An exposed β-strand poses two chemical problems at once: its backbone needs hydrogen-bond partners, while its mixture of greasy and charged side chains needs a matching surface. The target here, a BFN domain-containing protein from Planctomycetota, presents such a strand, flanked by a loop and a helix.

Target sequence: MTVQMQLARIIISELTDNQVIYLKEVDGTRQFPIMIGIFEATNIDRRVKNDYVPPRPLTHDLIVNVAESLDATIEQVVISDLSEHTYFAQLHLRTSSGELIEVDARPSDAIAVAVTFDPPLPIFVSEEVLSGATGTSDD

Starting minibinder, 67 residues: RLRRERFIRGFRRRLRAAGLAEEDVDALSREYRARMARTSRPFTIRAQFDLADPARRRPETLRFNPQ

A model of the two together, with the target as the first chain:
Amino acid sequence: MTVQMQLARIIISELTDNQVIYLKEVDGTRQFPIMIGIFEATNIDRRVKNDYVPPRPLTHDLIVNVAESLDATIEQVVISDLSEHTYFAQLHLRTSSGELIEVDARPSDAIAVAVTFDPPLPIFVSEEVLSGATGTSDD
Amino acid sequence: RLRRERFIRGFRRRLRAAGLAEEDVDALSREYRARMARTSRPFTIRAQFDLADPARRRPETLRFNPQ
Repeated sequence: MTVQMQLARIIISELTDNQVIYLKEVDGTRQFPIMIGIFEATNIDRRVKNDYVPPRPLTHDLIVNVAESLDATIEQVVISDLSEHTYFAQLHLRTSSGELIEVDARPSDAIAVAVTFDPPLPIFVSEEVLSGATGTSDD
Repeated sequence: RLRRERFIRGFRRRLRAAGLAEEDVDALSREYRARMARTSRPFTIRAQFDLADPARRRPETLRFNPQ
């Protein structure tokens, strides 16, 4: 079972090696952080600001362009697994013939792709991952 | 040193005023303390809040000079 989540917060700091994004339930209160790299964080941050249109395609725009050039539509992001402190994500593409293609991605890149769309692509997190990320007070 | 503690108190106050949650304030404070002897240059913290609600989106840029 998956839960629809949305990007709720970004924190970018010159003090830290990893940056933080927060995903929050669309129809609930649970949220959790994901640690991501500075390049992906900066790209996400720039895209969620209003009126940013890059003069040339950035990497995540190029990913969308490649999919579209092959007549595929990127439909959603799924964060499906947490293993050894690493979150695993997929981009879900639909071909012109209706075939589903699941492409492995870092959550940072998948979310960066999602925010190139207006509105952003839906983001789903498996209940297992969400329960693990929001756990009890063992934090 | 009293100067470091005054800076850290002001640093934390500004982060709270910008809207960061206490857990983020604590984490950034720990990183600042851990790097304080090596961090004399100005630095920046940026945050975006309420991204789920386009009408309430609130970017913040905080600049600090530890000298």

The binder pairs a strand of its own with the target's and lays its second helix against the neighbouring side chains. All structures and binding effects described are computed, and only experiments could confirm them. Each step mutates the working design, the best binder so far, and is compared with it. Residues belong to the binder unless marked as the target's.

## Step 1: position 31

Glu31, in the second helix, rests against target Thr16. What happens when p.Glu31Asp shortens it?

Predicted affinity increases, and the mutation is kept. Asp31 meets target Leu15 instead, while Phe11 loses that leucine and Arg35 loses its salt bridge to target Asp17. The shorter acid may fit this loop better, though the contacts give no clear reason.

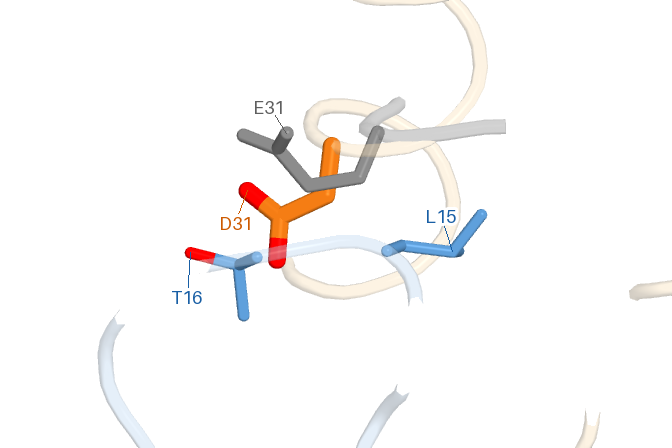
The site of p.Glu31Asp, with the old side chain gray, the new one orange, and target Leu15 and Thr16 blue. Each close-up shows one of several predicted models, with close polar atoms joined by dashes; the discussion ignores those that don't recur across predictions.

## Step 2: positions 52 and 57

These loop residues touch separate spots: Ala52 meets target Gln6, and Arg57 hydrogen-bonds to the backbone of target Val48. How do p.Ala52Arg and p.Arg57Glu fare?

The pair scores far below the working design, with no reliable bound arrangement. Glutamate cannot donate arginine's hydrogen bond, and position 52 may be crowded; either could be responsible.

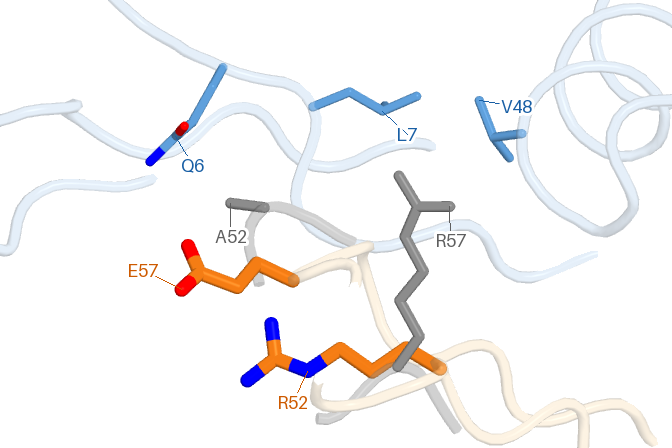
Mutations p.Ala52Arg and p.Arg57Glu, overlaid on the earlier pose near target Gln6, Leu7 and Val48.

## Step 3: positions 24 and 35

From the second helix, Asp24 forms a salt bridge with target Arg9, hydrogen-bonds to target Tyr22 and touches target Ile11. Arg35 bonds to the backbone of target Leu15 and touches target Thr16. Can p.Asp24Thr and p.Arg35Thr fill these roles?

Predicted affinity decreases sharply, and the binder's placement becomes uncertain. Threonine probably lacks the charge needed at one site, the reach needed at the other, or both.

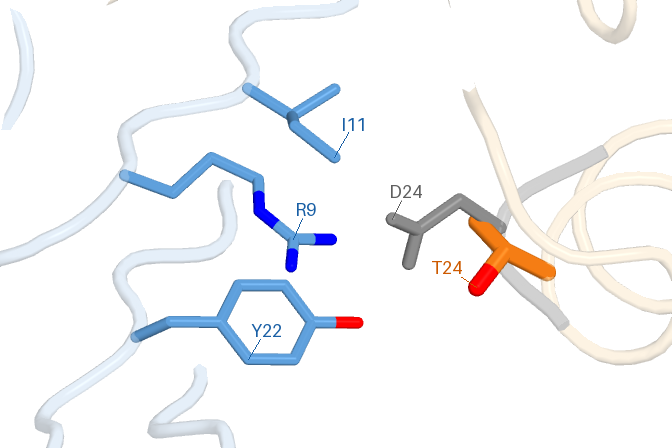
Mutation p.Asp24Thr, overlaid on the earlier pose beside target Arg9, Ile11 and Tyr22.

## Step 4: positions 43 and 46

On the binder's strand, Phe43 contacts target Leu15, while Arg46 pairs with target Ile12 and forms a salt bridge with target Asp45. What follows from p.Phe43Tyr with p.Arg46Asp?

The modelled interface deteriorates severely, leaving no dependable pose. An acid facing target Asp45 is a plausible cause, but the tyrosine's effect cannot be separated.

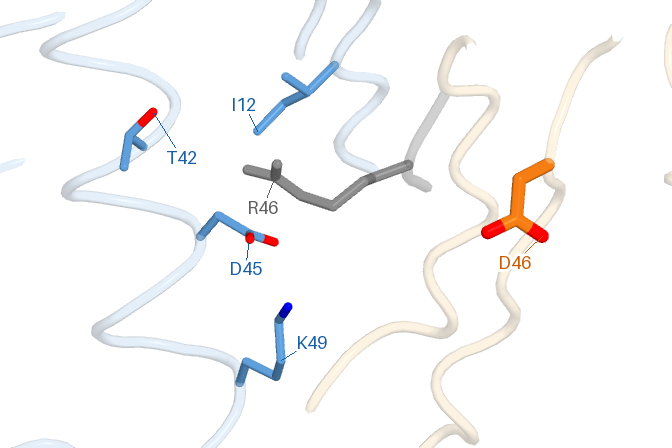
Mutation p.Arg46Asp, superimposed on the earlier pose with target Ile12, Thr42, Asp45 and Lys49.

## Step 5: positions 31 and 51

Asp31 touches target Leu15. Loop residue Leu51 nestles against the target's Leu7 to Ile10 and Val48, with a backbone bond to target Ala8. Do the branched side chains of p.Asp31Ile and p.Leu51Val suit these places?

Together they are predicted to weaken binding. Ile31 adds target Thr16 and Val51 keeps leucine's partners, so the contacts do not explain the loss.

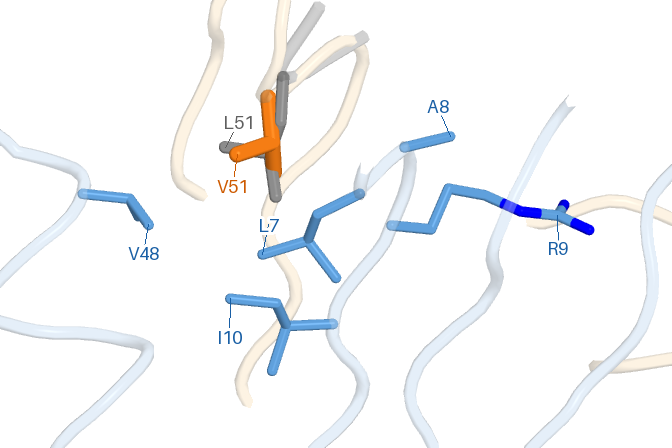
Mutation p.Leu51Val among target Leu7, Ala8, Arg9, Ile10 and Val48.

## Step 6: position 49

Strand residue Phe49 lies against target Arg9. Does removing its ring through p.Phe49Leu matter?

Predicted affinity is essentially unchanged, and Phe49 stays. Leucine touches the same arginine, suggesting that a nonaromatic hydrophobic side chain serves about as well.

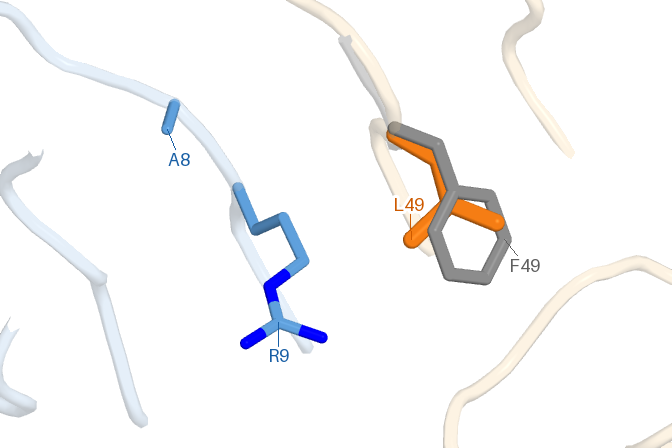
Mutation p.Phe49Leu beside target Ala8 and Arg9.

## Step 7: positions 44 and 48

Along the strand, Thr44 pairs with target Glu14. Gln48 pairs with target Ile10, hydrogen-bonds to target Asp45 and touches target Lys49. What do p.Thr44Arg and p.Gln48Arg achieve near these acids?

The variant scores far below the working design. Both arginines form salt bridges with the acids, but Arg48 also approaches the positive target Lys49. Repulsion and the cost of stripping water from charges may outweigh the new pairs.

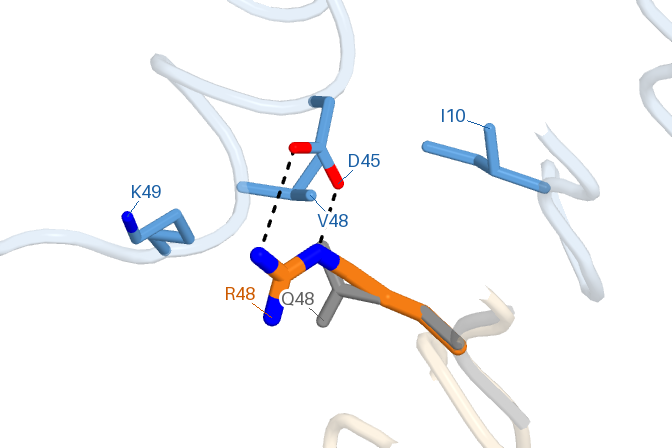
Mutation p.Gln48Arg with target Ile10, Asp45, Val48 and Lys49.

## Step 8: position 52

Ala52 makes its loop contact with target Gln6. How does the site respond to the larger side chain of p.Ala52Leu?

The modelled interface deteriorates. Leu52 also reaches target Ala8, but Asp50 loses its backbone bond to that residue, so the added bulk may disturb the pairing.

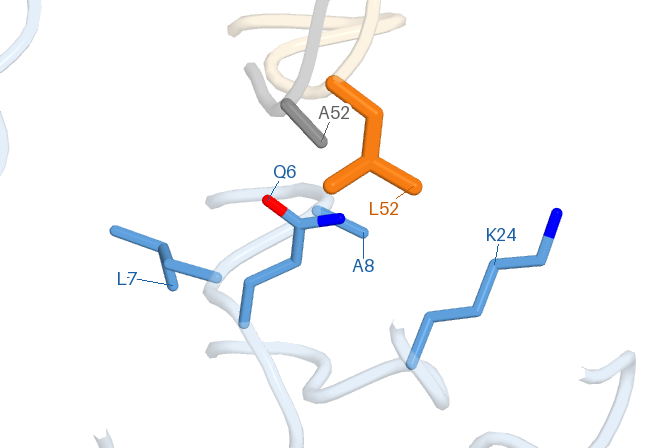
Mutation p.Ala52Leu near target Gln6, Leu7, Ala8 and Lys24.

## Step 9: positions 20 and 42

Loop residues Leu20 and Pro42 only graze target Ile11 and Glu14, respectively. What is the effect of p.Leu20Val with p.Pro42Arg?

Predicted affinity decreases steeply, and no convincing complex emerges. Such faint contacts explain little, although losing leucine's reach or proline's rigidity might unsettle the binder's shape.

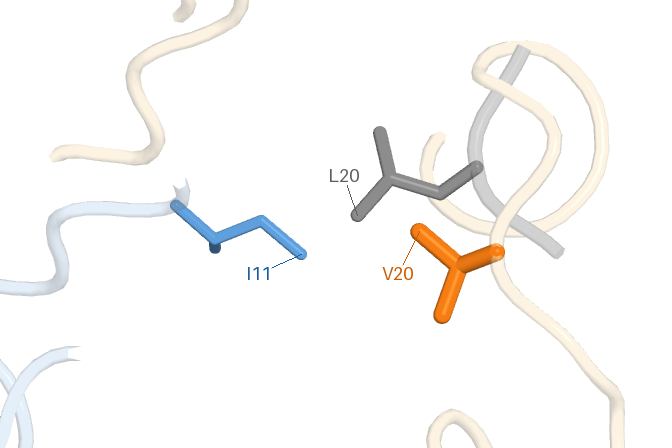
Mutation p.Leu20Val, overlaid on the earlier pose beside target Ile11.

## Step 10: position 44

Thr44 holds target Glu14 through backbone hydrogen bonds and packing. Can another small polar residue, through p.Thr44Asn, do the same?

This mutation is predicted to weaken binding greatly, and the pose becomes unreliable. Threonine's β-branched side chain favors strand geometry, which asparagine probably supports less well.

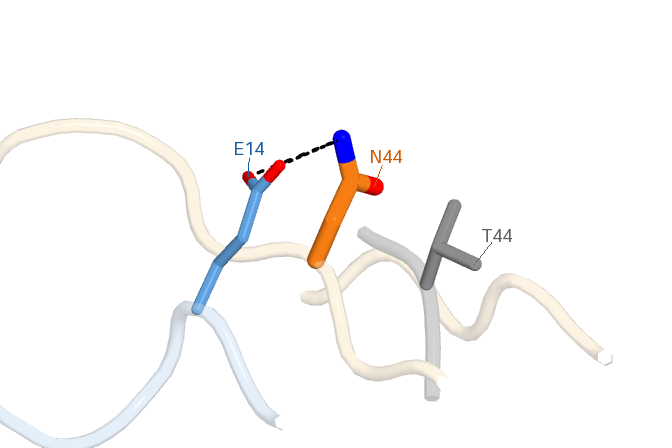
Mutation p.Thr44Asn with target Glu14.

## Step 11: positions 44 and 50

Thr44 pairs with target Glu14, and loop residue Asp50 makes a backbone bond to target Ala8. What comes of p.Thr44Lys with p.Asp50Ile?

The variant scores far below the working design and cannot be placed with confidence. Losing threonine is again a likely cause, although Ile50 may contribute.

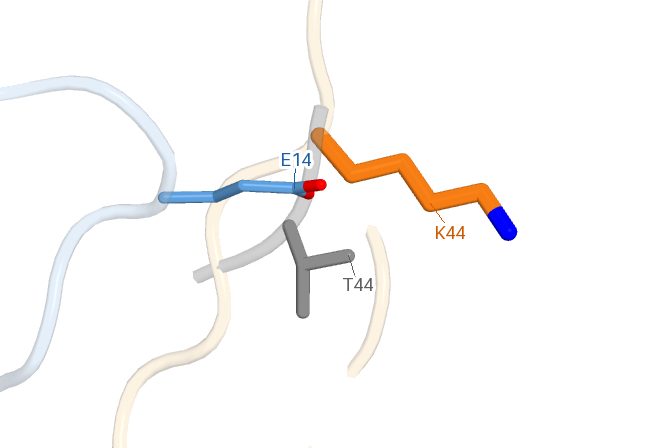
Mutation p.Thr44Lys with target Glu14.

## Step 12: position 48

Gln48 hydrogen-bonds to target Asp45 beside target Lys49. What does p.Gln48Arg do alone?

Predicted affinity decreases. Arg48 keeps the backbone pairing and forms a salt bridge with target Asp45, but the neighbouring lysine probably repels it. The loss is smaller than in step 7, suggesting that p.Thr44Arg adds its own penalty there.

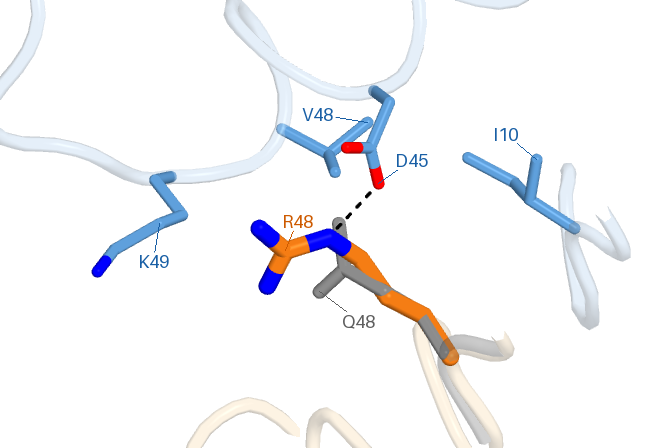
Mutation p.Gln48Arg alone, with target Ile10, Asp45, Val48 and Lys49.

## Step 13: positions 20 and 35

Leu20 scarcely reaches target Ile11, and Arg35 bonds to the backbone of target Leu15. How do two aromatic rings, from p.Leu20Phe and p.Arg35Tyr, fare?

The modelled interface improves, and both mutations enter the working design. Phe20 now rests against target Ile11, while Tyr35 trades the hydrogen bond for packing against target Leu15. Covering these greasy side chains probably helps, though neither mutation can take sole credit.

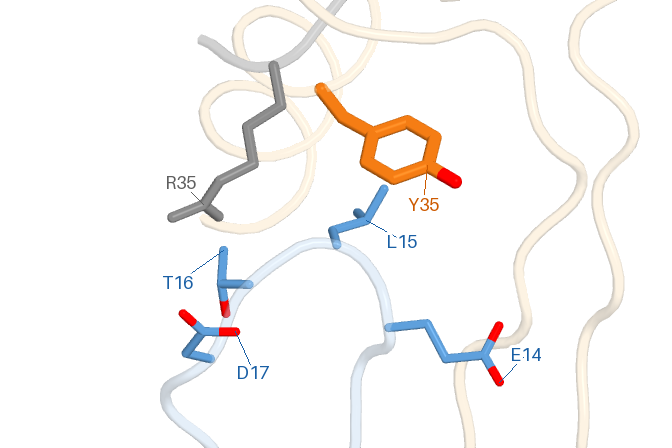
Mutation p.Arg35Tyr beside target Glu14, Leu15, Thr16 and Asp17.

## Step 14: positions 29 and 48

Ser29, in the second helix, has no lasting target contact, whereas Gln48 engages target Ile10, Asp45 and Lys49. What changes with p.Ser29Thr and p.Gln48His?

The variant scores about level with the working design and is not adopted. Thr29 still has no steady partner. His48 keeps the bonds to target Ile10 and Asp45 and touches target Val48 and Lys49, apparently standing in for glutamine.

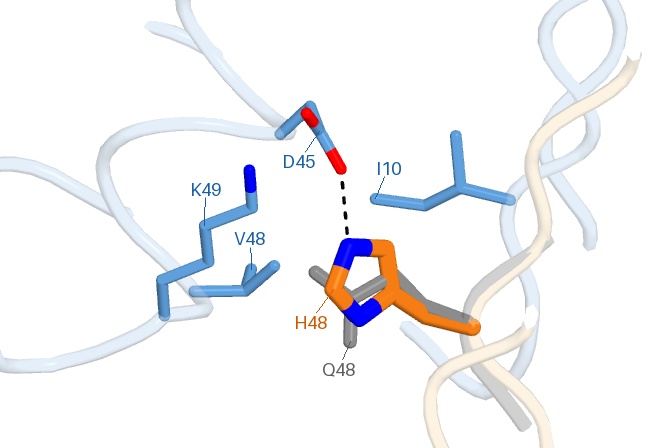
Mutation p.Gln48His with target Ile10, Asp45, Val48 and Lys49.

## Step 15: position 20

Phe20 covers target Ile11 from its loop. Can a flexible hydrophobic chain, through p.Phe20Met, take over?

Predicted affinity decreases greatly. Met20 still touches target Ile11, so contact alone does not explain the result. The rigid ring may fill the space better or brace the binder's fold.

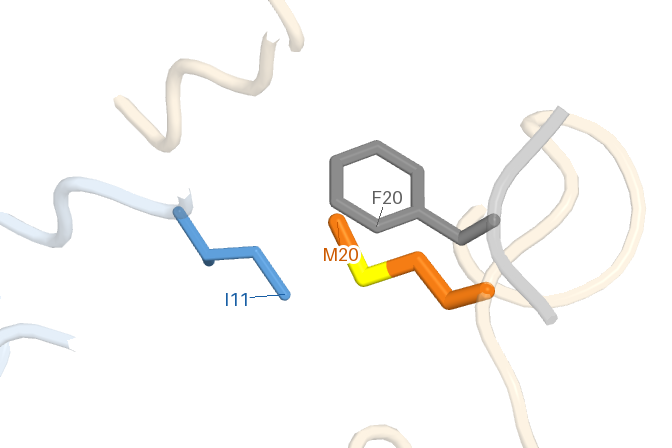
Mutation p.Phe20Met against target Ile11.

## Step 16: positions 32 and 50

Tyr32, in the second helix, contacts target Leu15, and Asp50 bonds through its backbone to target Ala8. What happens when p.Tyr32Ala and p.Asp50Gly trim both?

The pair is predicted to strengthen binding and is carried forward. Both contacts survive, and Thr44 regains packing against target Glu14 that was lost in step 13. Alanine may relieve crowding, or glycine may let the loop pair more comfortably.

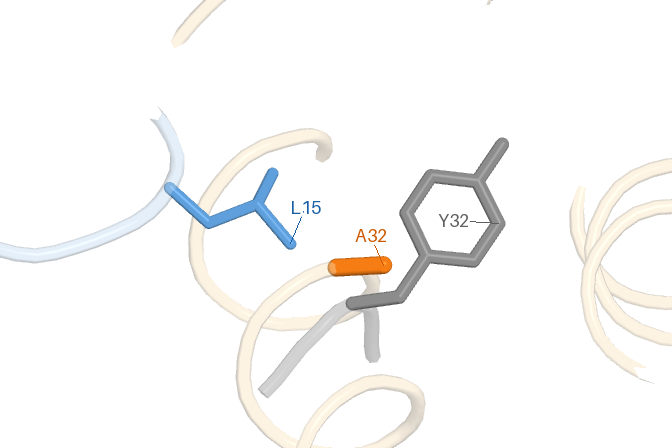
Mutation p.Tyr32Ala beside target Leu15.

## Step 17: positions 35 and 43

Tyr35 and Phe43 meet target Leu15 from helix and strand. How does redistributing their bulk with p.Tyr35Trp and p.Phe43Leu turn out?

The modelled interface deteriorates. Both still touch the leucine, and Trp35 adds target Glu14, but Ala32 loses its contact and Thr44 loses its backbone pairing. The reshaped cluster may displace the end of the strand.

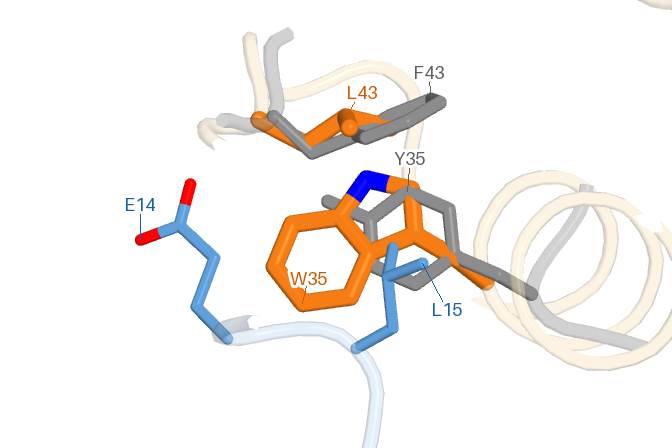
Mutations p.Tyr35Trp and p.Phe43Leu with target Glu14 and Leu15.

## Step 18: positions 48 and 50

Gln48 engages target Ile10, Asp45 and Lys49, while Gly50 pairs with target Ala8. What results from p.Gln48His with the reversion p.Gly50Asp?

The variant scores below the working design. Both backbone bonds persist, but His48 makes none of glutamine's other contacts. Since histidine is tolerated in step 14, the returning aspartate may be at fault, alone or in combination.

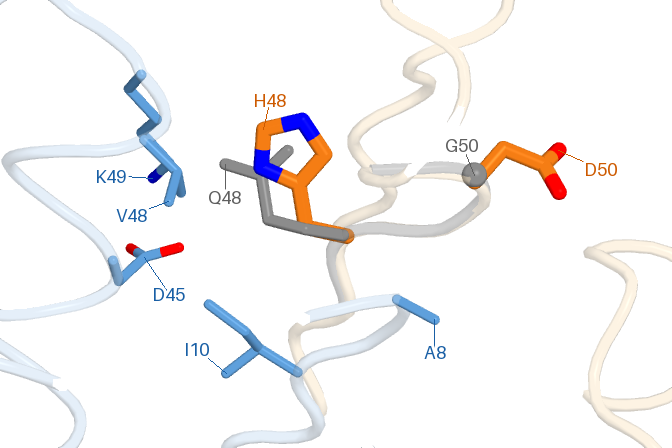
Mutations p.Gln48His and p.Gly50Asp with target Ala8, Ile10, Asp45, Val48 and Lys49.

## Step 19: positions 48 and 57

Gln48 hydrogen-bonds to target Asp45, and Arg57 to the backbone of target Val48. How do p.Gln48His and p.Arg57Ser fare with Gly50 in place?

Predicted affinity holds about steady, and neither is kept. Both hydrogen bonds disappear, though His48 retains target Ile10 and Lys49 and Ala52 gains target Ala8. Those bonds seem dispensable here, which adds to the suspicion about Asp50 in step 18.

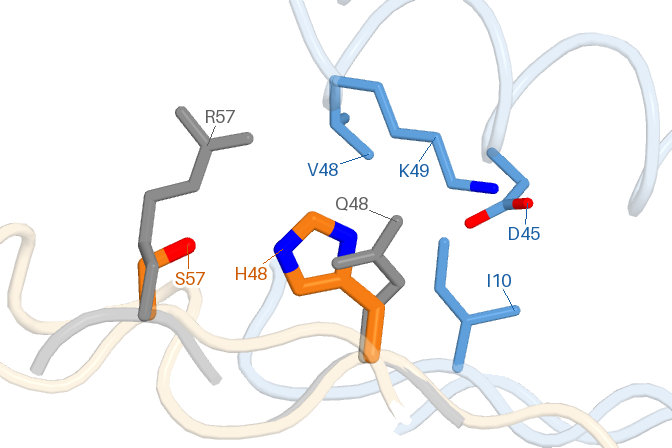
Mutations p.Gln48His and p.Arg57Ser with target Ile10, Asp45, Val48 and Lys49.

## What the predictions favor

The best design is that of step 16, carrying p.Leu20Phe, p.Glu31Asp, p.Tyr32Ala, p.Arg35Tyr and p.Asp50Gly. It scores far above the start, and its interface is modelled with confidence.

Final sequence: RLRRERFIRGFRRRLRAAGFAEEDVDALSRDARAYMARTSRPFTIRAQFGLADPARRRPETLRFNPQ

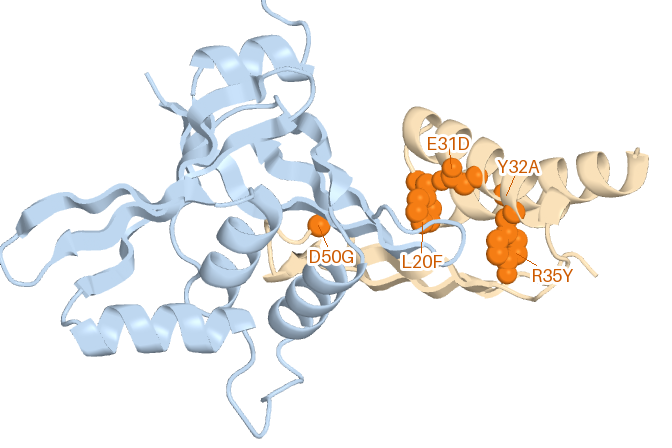
The whole final complex, with the target pale blue, the binder pale orange and side chains that differ from the start as orange spheres.

The predictions favor an intact backbone ladder, joining binder positions 44, 46 and 48 to target Glu14, Ile12 and Ile10, and positions 50 and 51 to target Ala8. Along it they prefer threonine at 44 and a neutral polar residue at 48, while position 49 accepts phenylalanine or leucine. Paired mutations suggest, less firmly, keeping Arg46 opposite target Asp45, Asp24 opposite target Arg9, glycine at 50 and leucine at 51.

Beside the ladder, they favor a fitted cover for the target's hydrophobic side chains: Phe20 on target Ile11, and Tyr35 and Phe43 around target Leu15 with the smaller Asp31 and Ala32. They disfavor bulk at 52, methionine at 20 and arginine at 48 beside target Lys49. An extra contact or salt bridge is a poor trade in these models when it disturbs strand pairing or brings like charges together.